Substitutions in a nanobody modelled against a cupin type-2 domain-containing protein

The target is a cupin type-2 domain-containing protein, or one domain of it.

Target sequence: MEFFNVLNNGKAFCIGEEVNINDLKWNKTTSEGVYIKHLVEGRLTDNKLSCHLVKIGAGCEISTHIHEGKLELHEILKGEGIGFLENKNIKYIPGVSVVIPPDIQHRVIAGEEDLYLLAKFTPALL

Starting nanobody, numbered sequentially rather than by an antibody scheme: DVQLQASGGGSVQAGGSLRLSCVASQNLPINTVMGWYRQVPGSQRERVALIAGDVALYAGSVEGRFTISRDNAKNSIYLQMNNLKPEDSAVYYCRAEVGQAYWGQGTQVTVSS

Backbone model:
């Protein structure tokens, strides 16, 4: 049983609201081959938290960037890749979690298969 | 401004082994992304293996047979290629990312059945 499949076919709940994750649209990002689903948006959490499902296409990458003032958590669901956190290199495989402090450069390179991860932000990304 | 020199190619029979070497003209930080790509005439270069620090990624077609490794003291990376197959025949290029991509000139690998 693959965790990504369980998650993507699951639901997200908040008071008075329920979302079937499979019904959410994959949105293009500014990085080629990278798509995002917004599972929990800031409007549901008083801007304290957001949660997003990210797909990085095989051989694609999210290039080096920062998130000003926002802490990010990556949780790897499916595939493999390399995460870069400043000067540290991390093997991205299912079960790995990586905390990315605010304003710290990071990058993700996908391997030969699509790489899926959850990205959570505090405060919310959007 | 980084020069890469690849070597170690040659001809082998299927099931054989080869070890490719790539030497950089200068010391590169341990977290520098380096790797091996290969190209068959008429096709795009395809990624075979990447390494950054102690972390490596492999193409599915070579996983379990190829091993990328790094020796920072010699400014070198290697590709140990075991159980070679005819479809592994290609020109192998090393690459280093130092602000931008730098490529070696390539080394031919030919695997006969």
């Amino acid at each position: 049983m693959e965790f990504f499949n369980v998650l993507n076919n699951g639901k997200a709940f908040c008071i008075g609201e329920e979302v079937n994750i499979n019904d959410l649209k994959w949105n293009k990002t500014t990085s080629e081959g990278v798509y995002i689903k917004h599972l929990v948006e800031g409007r549901l959490t008083d801007n304290k938290l957001s949660c997003h499902l990210v797909k990085i296409g095989a051989g694609c990458e999210i290039s080096t960037h920062i998130h000003e003032g926002k802490l990010e958590l990556h949780e790897i669901l499916k595939g493999e890749g390399i995460g870069f956190l400043e000067n540290k290199n991390i093997k991205y495989i299912p079960g790995v979690s990586v905390v990315i402090p605010p304003d710290i450069q990071h990058r993700v390179i996908a391997g030969e298969e699509d790489l899926y991860l959850l990205a959570k932000f505090t405060p919310a990304l959007l | 401004d980084v020069q890469l020199q690849a070597s170690g190619g040659g001809s082998v029979q299927a099931g054989g082994s080869l070890r490719l070497s790539c030497v950089a003209s200068q010391n590169l930080p341990i977290n520098t992304v380096m790797g091996w790509y290969r190209q068959v005439p008429g096709s795009q270069r395809e990624r075979v293996a990447l390494i950054a620090g102690d972390v490596a990624l492999y193409a599915g077609s070579v996983e379990g047979r190829f091993t990328i490794s790094r020796d920072n003291a010699k400014n070198s990376i290697y590709l140990q290629m075991n159980n070679l197959k005819p479809e592994d025949s290609a020109v192998y290029y090393c690459r280093a990312e130092v602000g931008q991509a730098y490529w070696g000139q390539g080394t031919q690998v030919t695997v006969s059945s």

Every structure and outcome here is a computed prediction, and none rests on a binding measurement.

The first variant is A56T+E97D. The binder's Ala56, in CDR2, hydrogen-bonds through its backbone to target Lys91, and its Glu97, in CDR3, forms a salt bridge with target Arg107. Per the model, the pair probably lowers affinity, so the starting design remains the parent sequence. No reliable complex emerges. The shorter aspartate may fall short of Arg107, but neither substitution is tested alone.

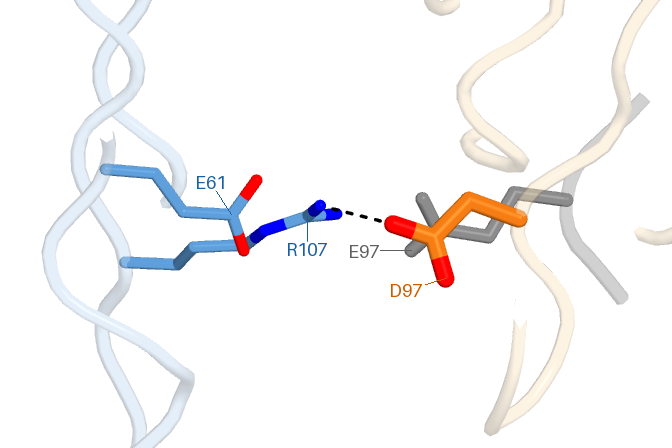
E97D near target Glu61 and Arg107, with the old side chain gray, the new one orange and target residues blue. In every panel, a dashed line is a polar contact in that particular model; the text goes by what most predictions agree on, which may be fewer bonds.

G53L+L57I alters CDR2, where the Gly53 backbone hydrogen-bonds to target Asn89 and Leu57 rests against target Glu80, Gly81, Ile82 and Lys91. Given these substitutions, the binder is predicted to bind far worse. Its placement becomes uncertain, perhaps because added bulk at 53 or altered branching at 57 disturbs the fit.

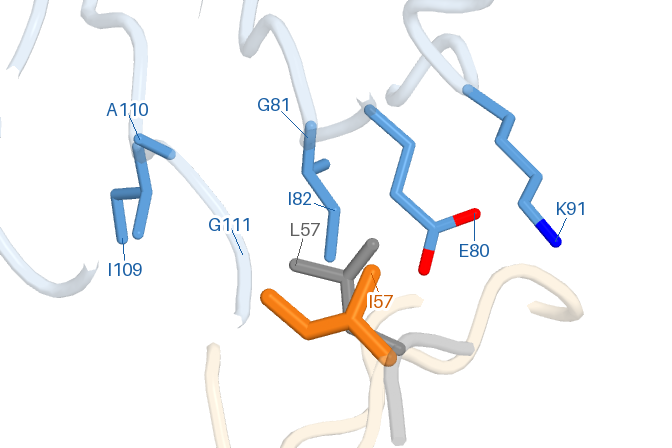
L57I with target Glu80, Gly81, Ile82 and Lys91.

G53D changes only the glycine that bonds to target Asn89. Should it be adopted, the target is expected to be held more weakly. The model finds no dependable arrangement. With leucine and aspartate both appearing in poorer variants, this position may need glycine's small size or backbone freedom.

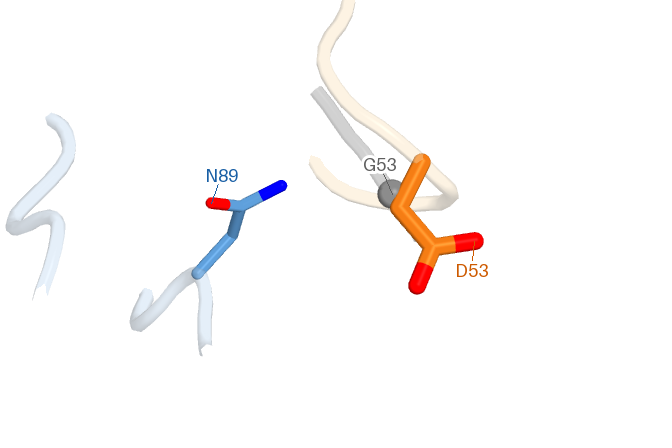
G53D beside target Asn89.

V55L+L57M replaces binder Val55, which lies against target Ile82, Asn89, Ile90 and Lys91, along with Leu57 on the adjoining patch. The pair is predicted to weaken binding greatly. The docking is unresolved, and since both new residues remain hydrophobic, shape is the likelier problem.

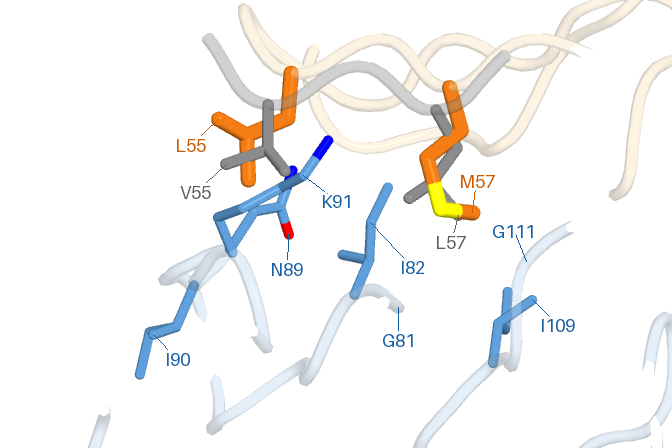
V55L+L57M with target Gly81, Ile82, Asn89, Ile90 and Lys91.

N31L+L50Y changes Asn31 in CDR1, which grazes target Phe84, Glu86, Asn87 and Asn89, and Leu50 in CDR2, which grazes target Ile109. Should both be made, predicted recognition of the target deteriorates sharply. No convincing complex results. Leucine may suit its largely polar surroundings poorly, or tyrosine may be too large.

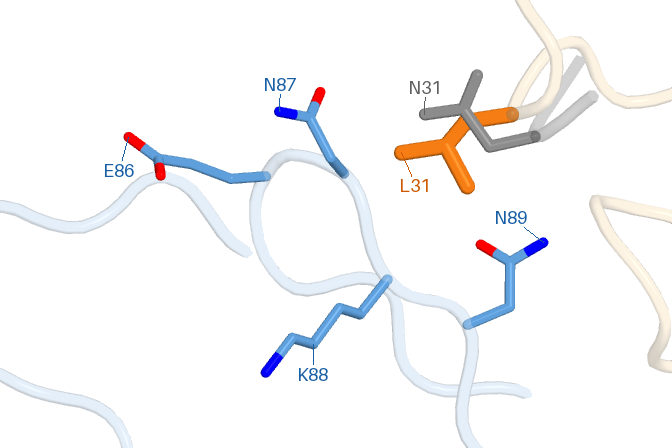
N31L with target Glu86, Asn87, Lys88 and Asn89.

I30D affects a CDR1 residue with no lasting target contact. If the binder is edited this way, it is expected to bind about as strongly. Asp30 also stays clear of the target, which probably explains the indifference. The parent sequence is still the starting design.

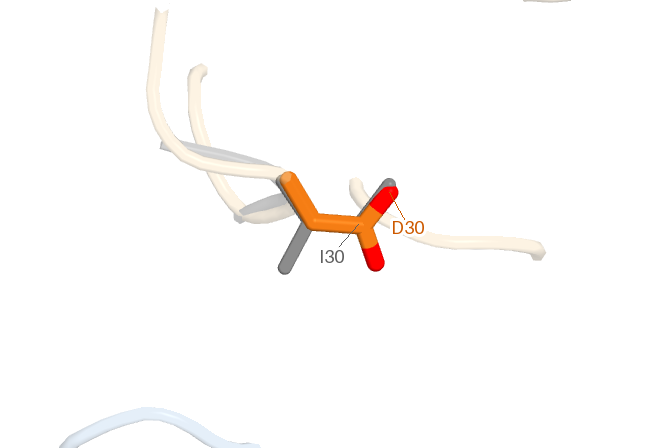
I30D, with no target residue near enough to draw.

A59K replaces a CDR2 alanine that only brushes target Glu112. Per the model, it probably boosts affinity, and the variant becomes the parent sequence. Lys59 lies against Glu112 and forms a salt bridge with it, so the long, positive side chain appears to exploit an acidic residue that alanine hardly reaches.

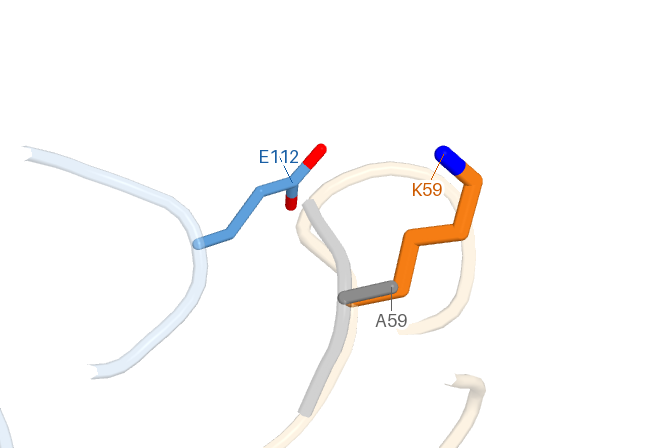
A59K beside target Glu112.

V33L+A56T changes Val33 in CDR1, which contacts target Phe84, and Ala56, whose backbone bonds to target Lys91. Given this pair, the binder is predicted to bind better, and both substitutions enter the parent sequence. Leu33 and Thr56 keep those interactions. Elsewhere, binder Ala52 gains packing against target Asn89, while binder Arg47 loses a hydrogen bond to the target Gly111 backbone. Leucine may cover the Phe84 ring more fully, though the credit cannot be divided. Threonine's acceptance here casts suspicion on E97D in the first variant.

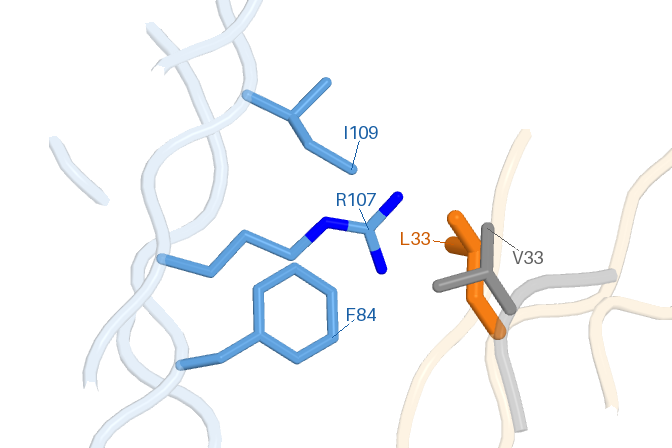
V33L with target Phe84, Arg107 and Ile109.

L50H+L57G replaces binder Leu50, in light contact with target Ile82 and Ile109, and Leu57, which covers target Glu80, Gly81, Ile82 and Lys91. Should the pair be adopted, the modelled hold on the target is much weaker. The binder has no settled position. Glycine removes a packing side chain and histidine brings polarity near two isoleucines, and either could be responsible.

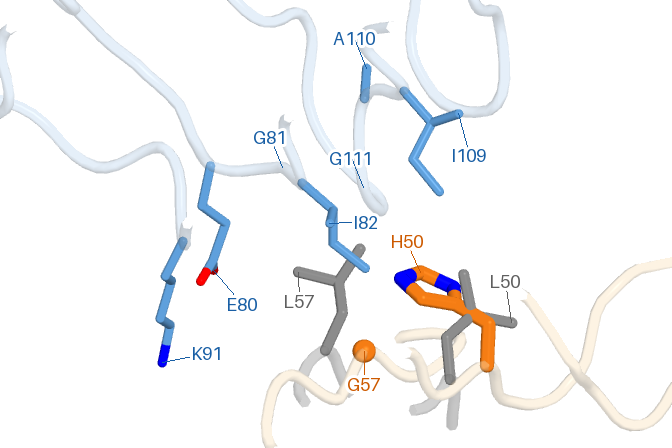
L50H+L57G with target Glu80, Gly81, Ile82, Lys91 and Ile109.

Y58W enlarges a CDR2 aromatic residue that skims target Glu80. It has essentially no predicted effect on binding and is not carried forward. Trp58 makes only glancing contact with target Glu80 and Glu112, so the larger ring seems to add little.

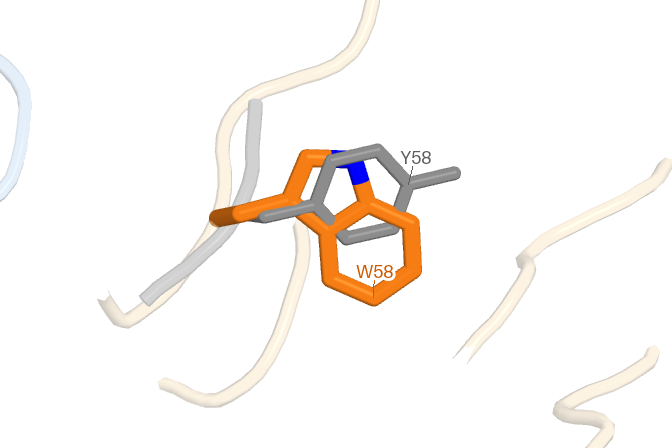
Y58W, with no target residue close enough to show.

V55P+K59Y changes binder Val55, seated on target Ile82, Asn89, Ile90 and Lys91, and Lys59, the salt-bridge partner of target Glu112. Should both be made, recognition is expected to improve, and this variant becomes the parent sequence. Pro55 keeps valine's contacts. Tyr59 gives up the salt bridge but lies along target Gly111 and Glu112 and hydrogen-bonds to the target Ala110 backbone. Backbone bonds to target Asn89 now come from binder Asn31 and Ala52 instead of Gly53, and binder Arg47 switches its hydrogen bond from the backbone of target Ala110 to that of target Gly59. Proline may stiffen CDR2 while tyrosine broadens the contact, but their effects are not separated.

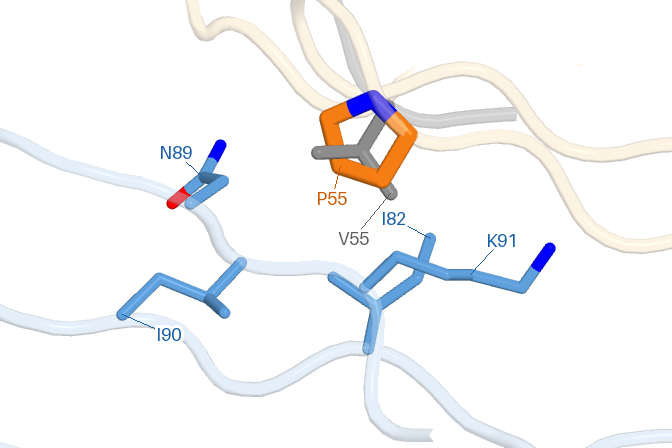
V55P with target Ile82, Asn89, Ile90 and Lys91.

L33V+P55V restores the starting valines where Leu33 meets target Phe84 and Pro55 meets target Ile82 and Asn89 through Lys91. So edited, the binder is predicted to bind much less strongly. The valines touch the same residues, but the backbone bonds to Asn89 revert from binder Asn31 and Ala52 to Gly53, and binder Ser61 loses a hydrogen bond to target Glu112. Leu33, Pro55 or both therefore seem to help position their neighbours.

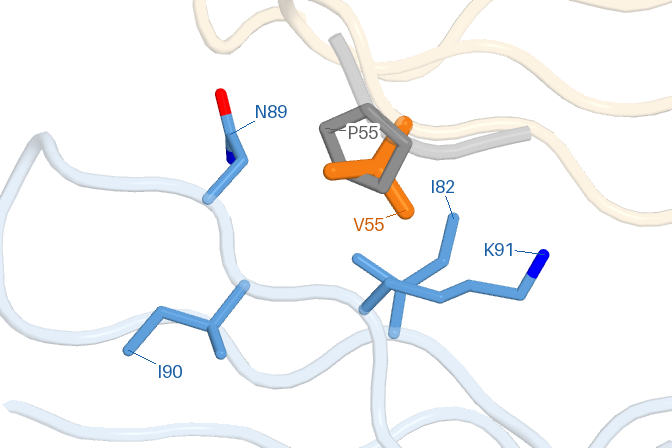
P55V with target Ile82, Asn89, Ile90 and Lys91.

L33N+Y59L replaces the leucine on target Phe84 and the tyrosine spanning target Ala110 to Glu112. Per the model, the pair probably lowers affinity steeply. Asn33 still meets Phe84, but Leu59 hardly touches Glu112 and has no hydroxyl to offer Ala110. Binder Ser61 loses its hydrogen bonds to Glu112, and binder Arg47 returns from target Gly59 to Ala110. Both a loosened grip on this loop and a polar amide against Phe84 may contribute.

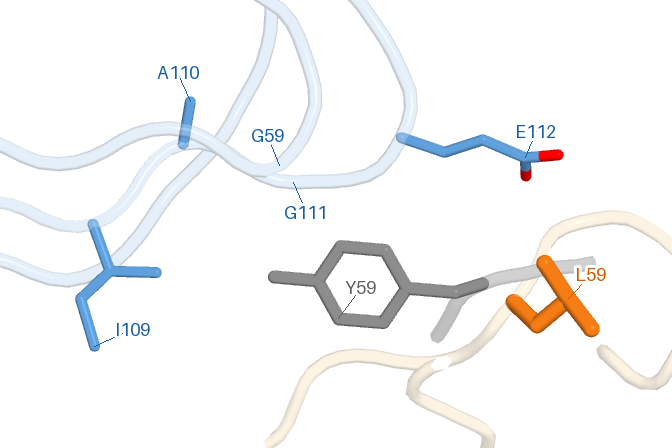
Y59L with target Gly59, Ala110, Gly111 and Glu112.

Y58H changes a binder tyrosine that now just brushes target Glu112. Given this substitution, the binder is expected to bind far worse. The model cannot place it with confidence, and so faint a contact does not explain the loss. Since tryptophan is tolerated in an earlier parent sequence, a large aromatic ring may support the binder's own structure.

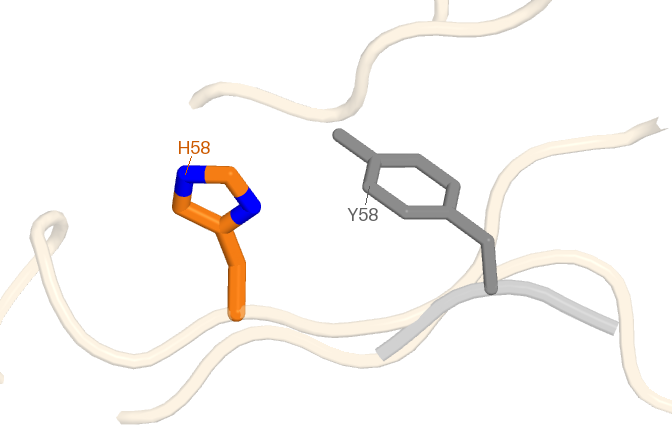
Y58H overlaid on the parent's pose, with no target residue near enough to draw.

P55D+Y58W replaces the proline on target Ile82, Asn89, Ile90 and Lys91 and the tyrosine near target Glu112. Should the pair be adopted, the target is expected to be held far more weakly. No trustworthy arrangement is found. Y58W alone is neutral in an earlier background, so the likelier cause is Asp55, which puts a charge against a partly hydrophobic surface.

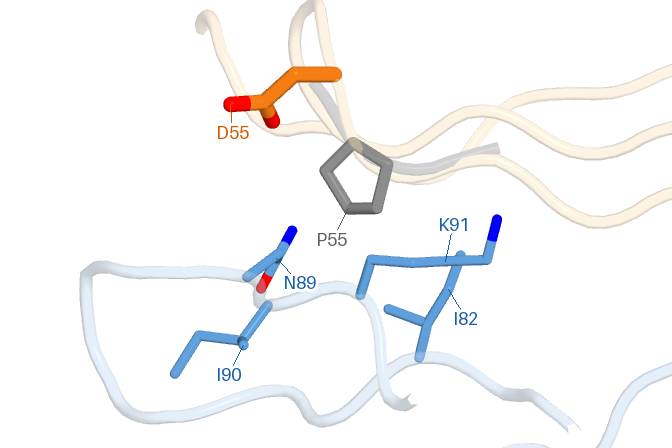
P55D overlaid on the parent's pose, with target Ile82, Asn89, Ile90 and Lys91.

E97R reverses the charge of the binder residue paired with target Arg107. It is predicted to weaken binding severely. The complex is no longer well defined, plausibly because repulsion replaces the salt bridge. Together with the first variant, this suggests that both glutamate's charge and its length matter.

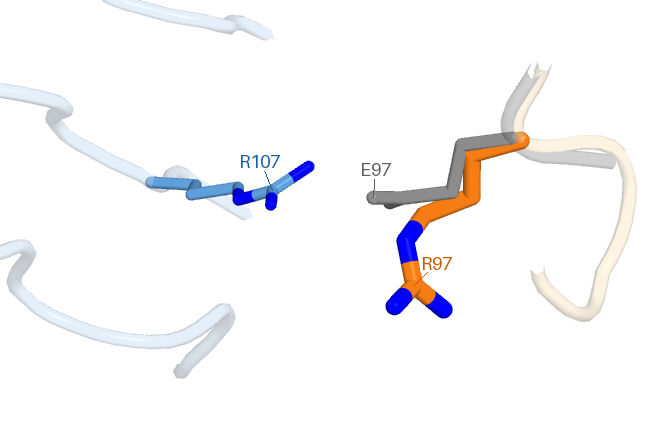
E97R overlaid on the parent's pose, beside target Arg107.

A52S adds a hydroxyl to a CDR2 alanine that nestles against target Phe84 and Asn89 and bonds to Asn89 through its backbone. Should it be made, modelled recognition deteriorates sharply. Ser52 keeps the Phe84 contact and the backbone bond and adds a hydrogen bond to Asn89, but no longer packs against that residue. Binder Ser61 also loses a hydrogen bond to target Glu112. The new bond apparently does not repay the cost of a polar group in this snug site.

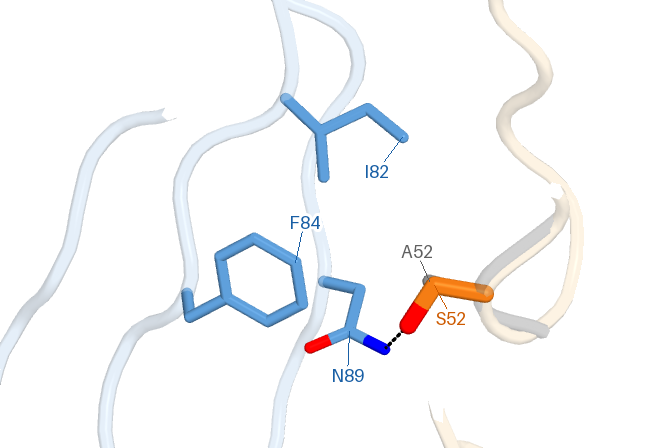
A52S with target Ile82, Phe84 and Asn89.

The best design overall is the last parent sequence, which differs from the start by V33L+V55P+A56T+A59Y. It is predicted to bind far better than the starting nanobody, and its interface is modelled with confidence.

Final sequence: DVQLQASGGGSVQAGGSLRLSCVASQNLPINTLMGWYRQVPGSQRERVALIAGDPTLYYGSVEGRFTISRDNAKNSIYLQMNNLKPEDSAVYYCRAEVGQAYWGQGTQVTVSS

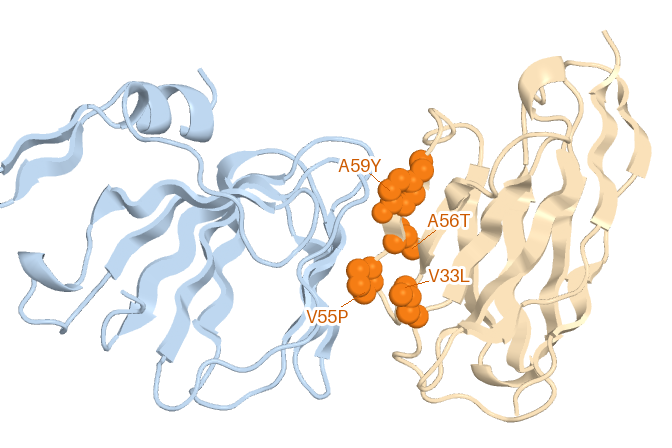
The final complex, with the target pale blue, the binder pale orange and the side chains that differ from the start as orange spheres.

The predictions favor a binder that fits closely against the target strands bearing Ile82, Phe84 and Asn89 through Lys91, mainly through CDR2. The preferred side chains there are nonpolar and precisely shaped: leucine at 33 and alanine at 52 against Phe84, proline at 55, and leucine at 57 over Glu80 to Ile82. The backbones of binder Asn31 and Ala52 bond to target Asn89, and that of Thr56 to target Lys91. Around this core, the model favors glutamate at 97 opposite target Arg107 and tyrosine at 59 along the target's Ala110 to Glu112 loop, with binder Ser61 also bonding to Glu112. Lysine at 59 is a predicted improvement over alanine as well.

The predictions argue against a hydroxyl at binder position 52, histidine at 58, a positive charge at 97, and replacing Gly53. On the weaker evidence of paired substitutions, they also discourage polar residues at 33 and 55, leucine at 59, a shorter acid at 97, and changes to Asn31, Leu50 or Leu57. Aspartate at 30 and tryptophan at 58 appear tolerated but bring no expected gain.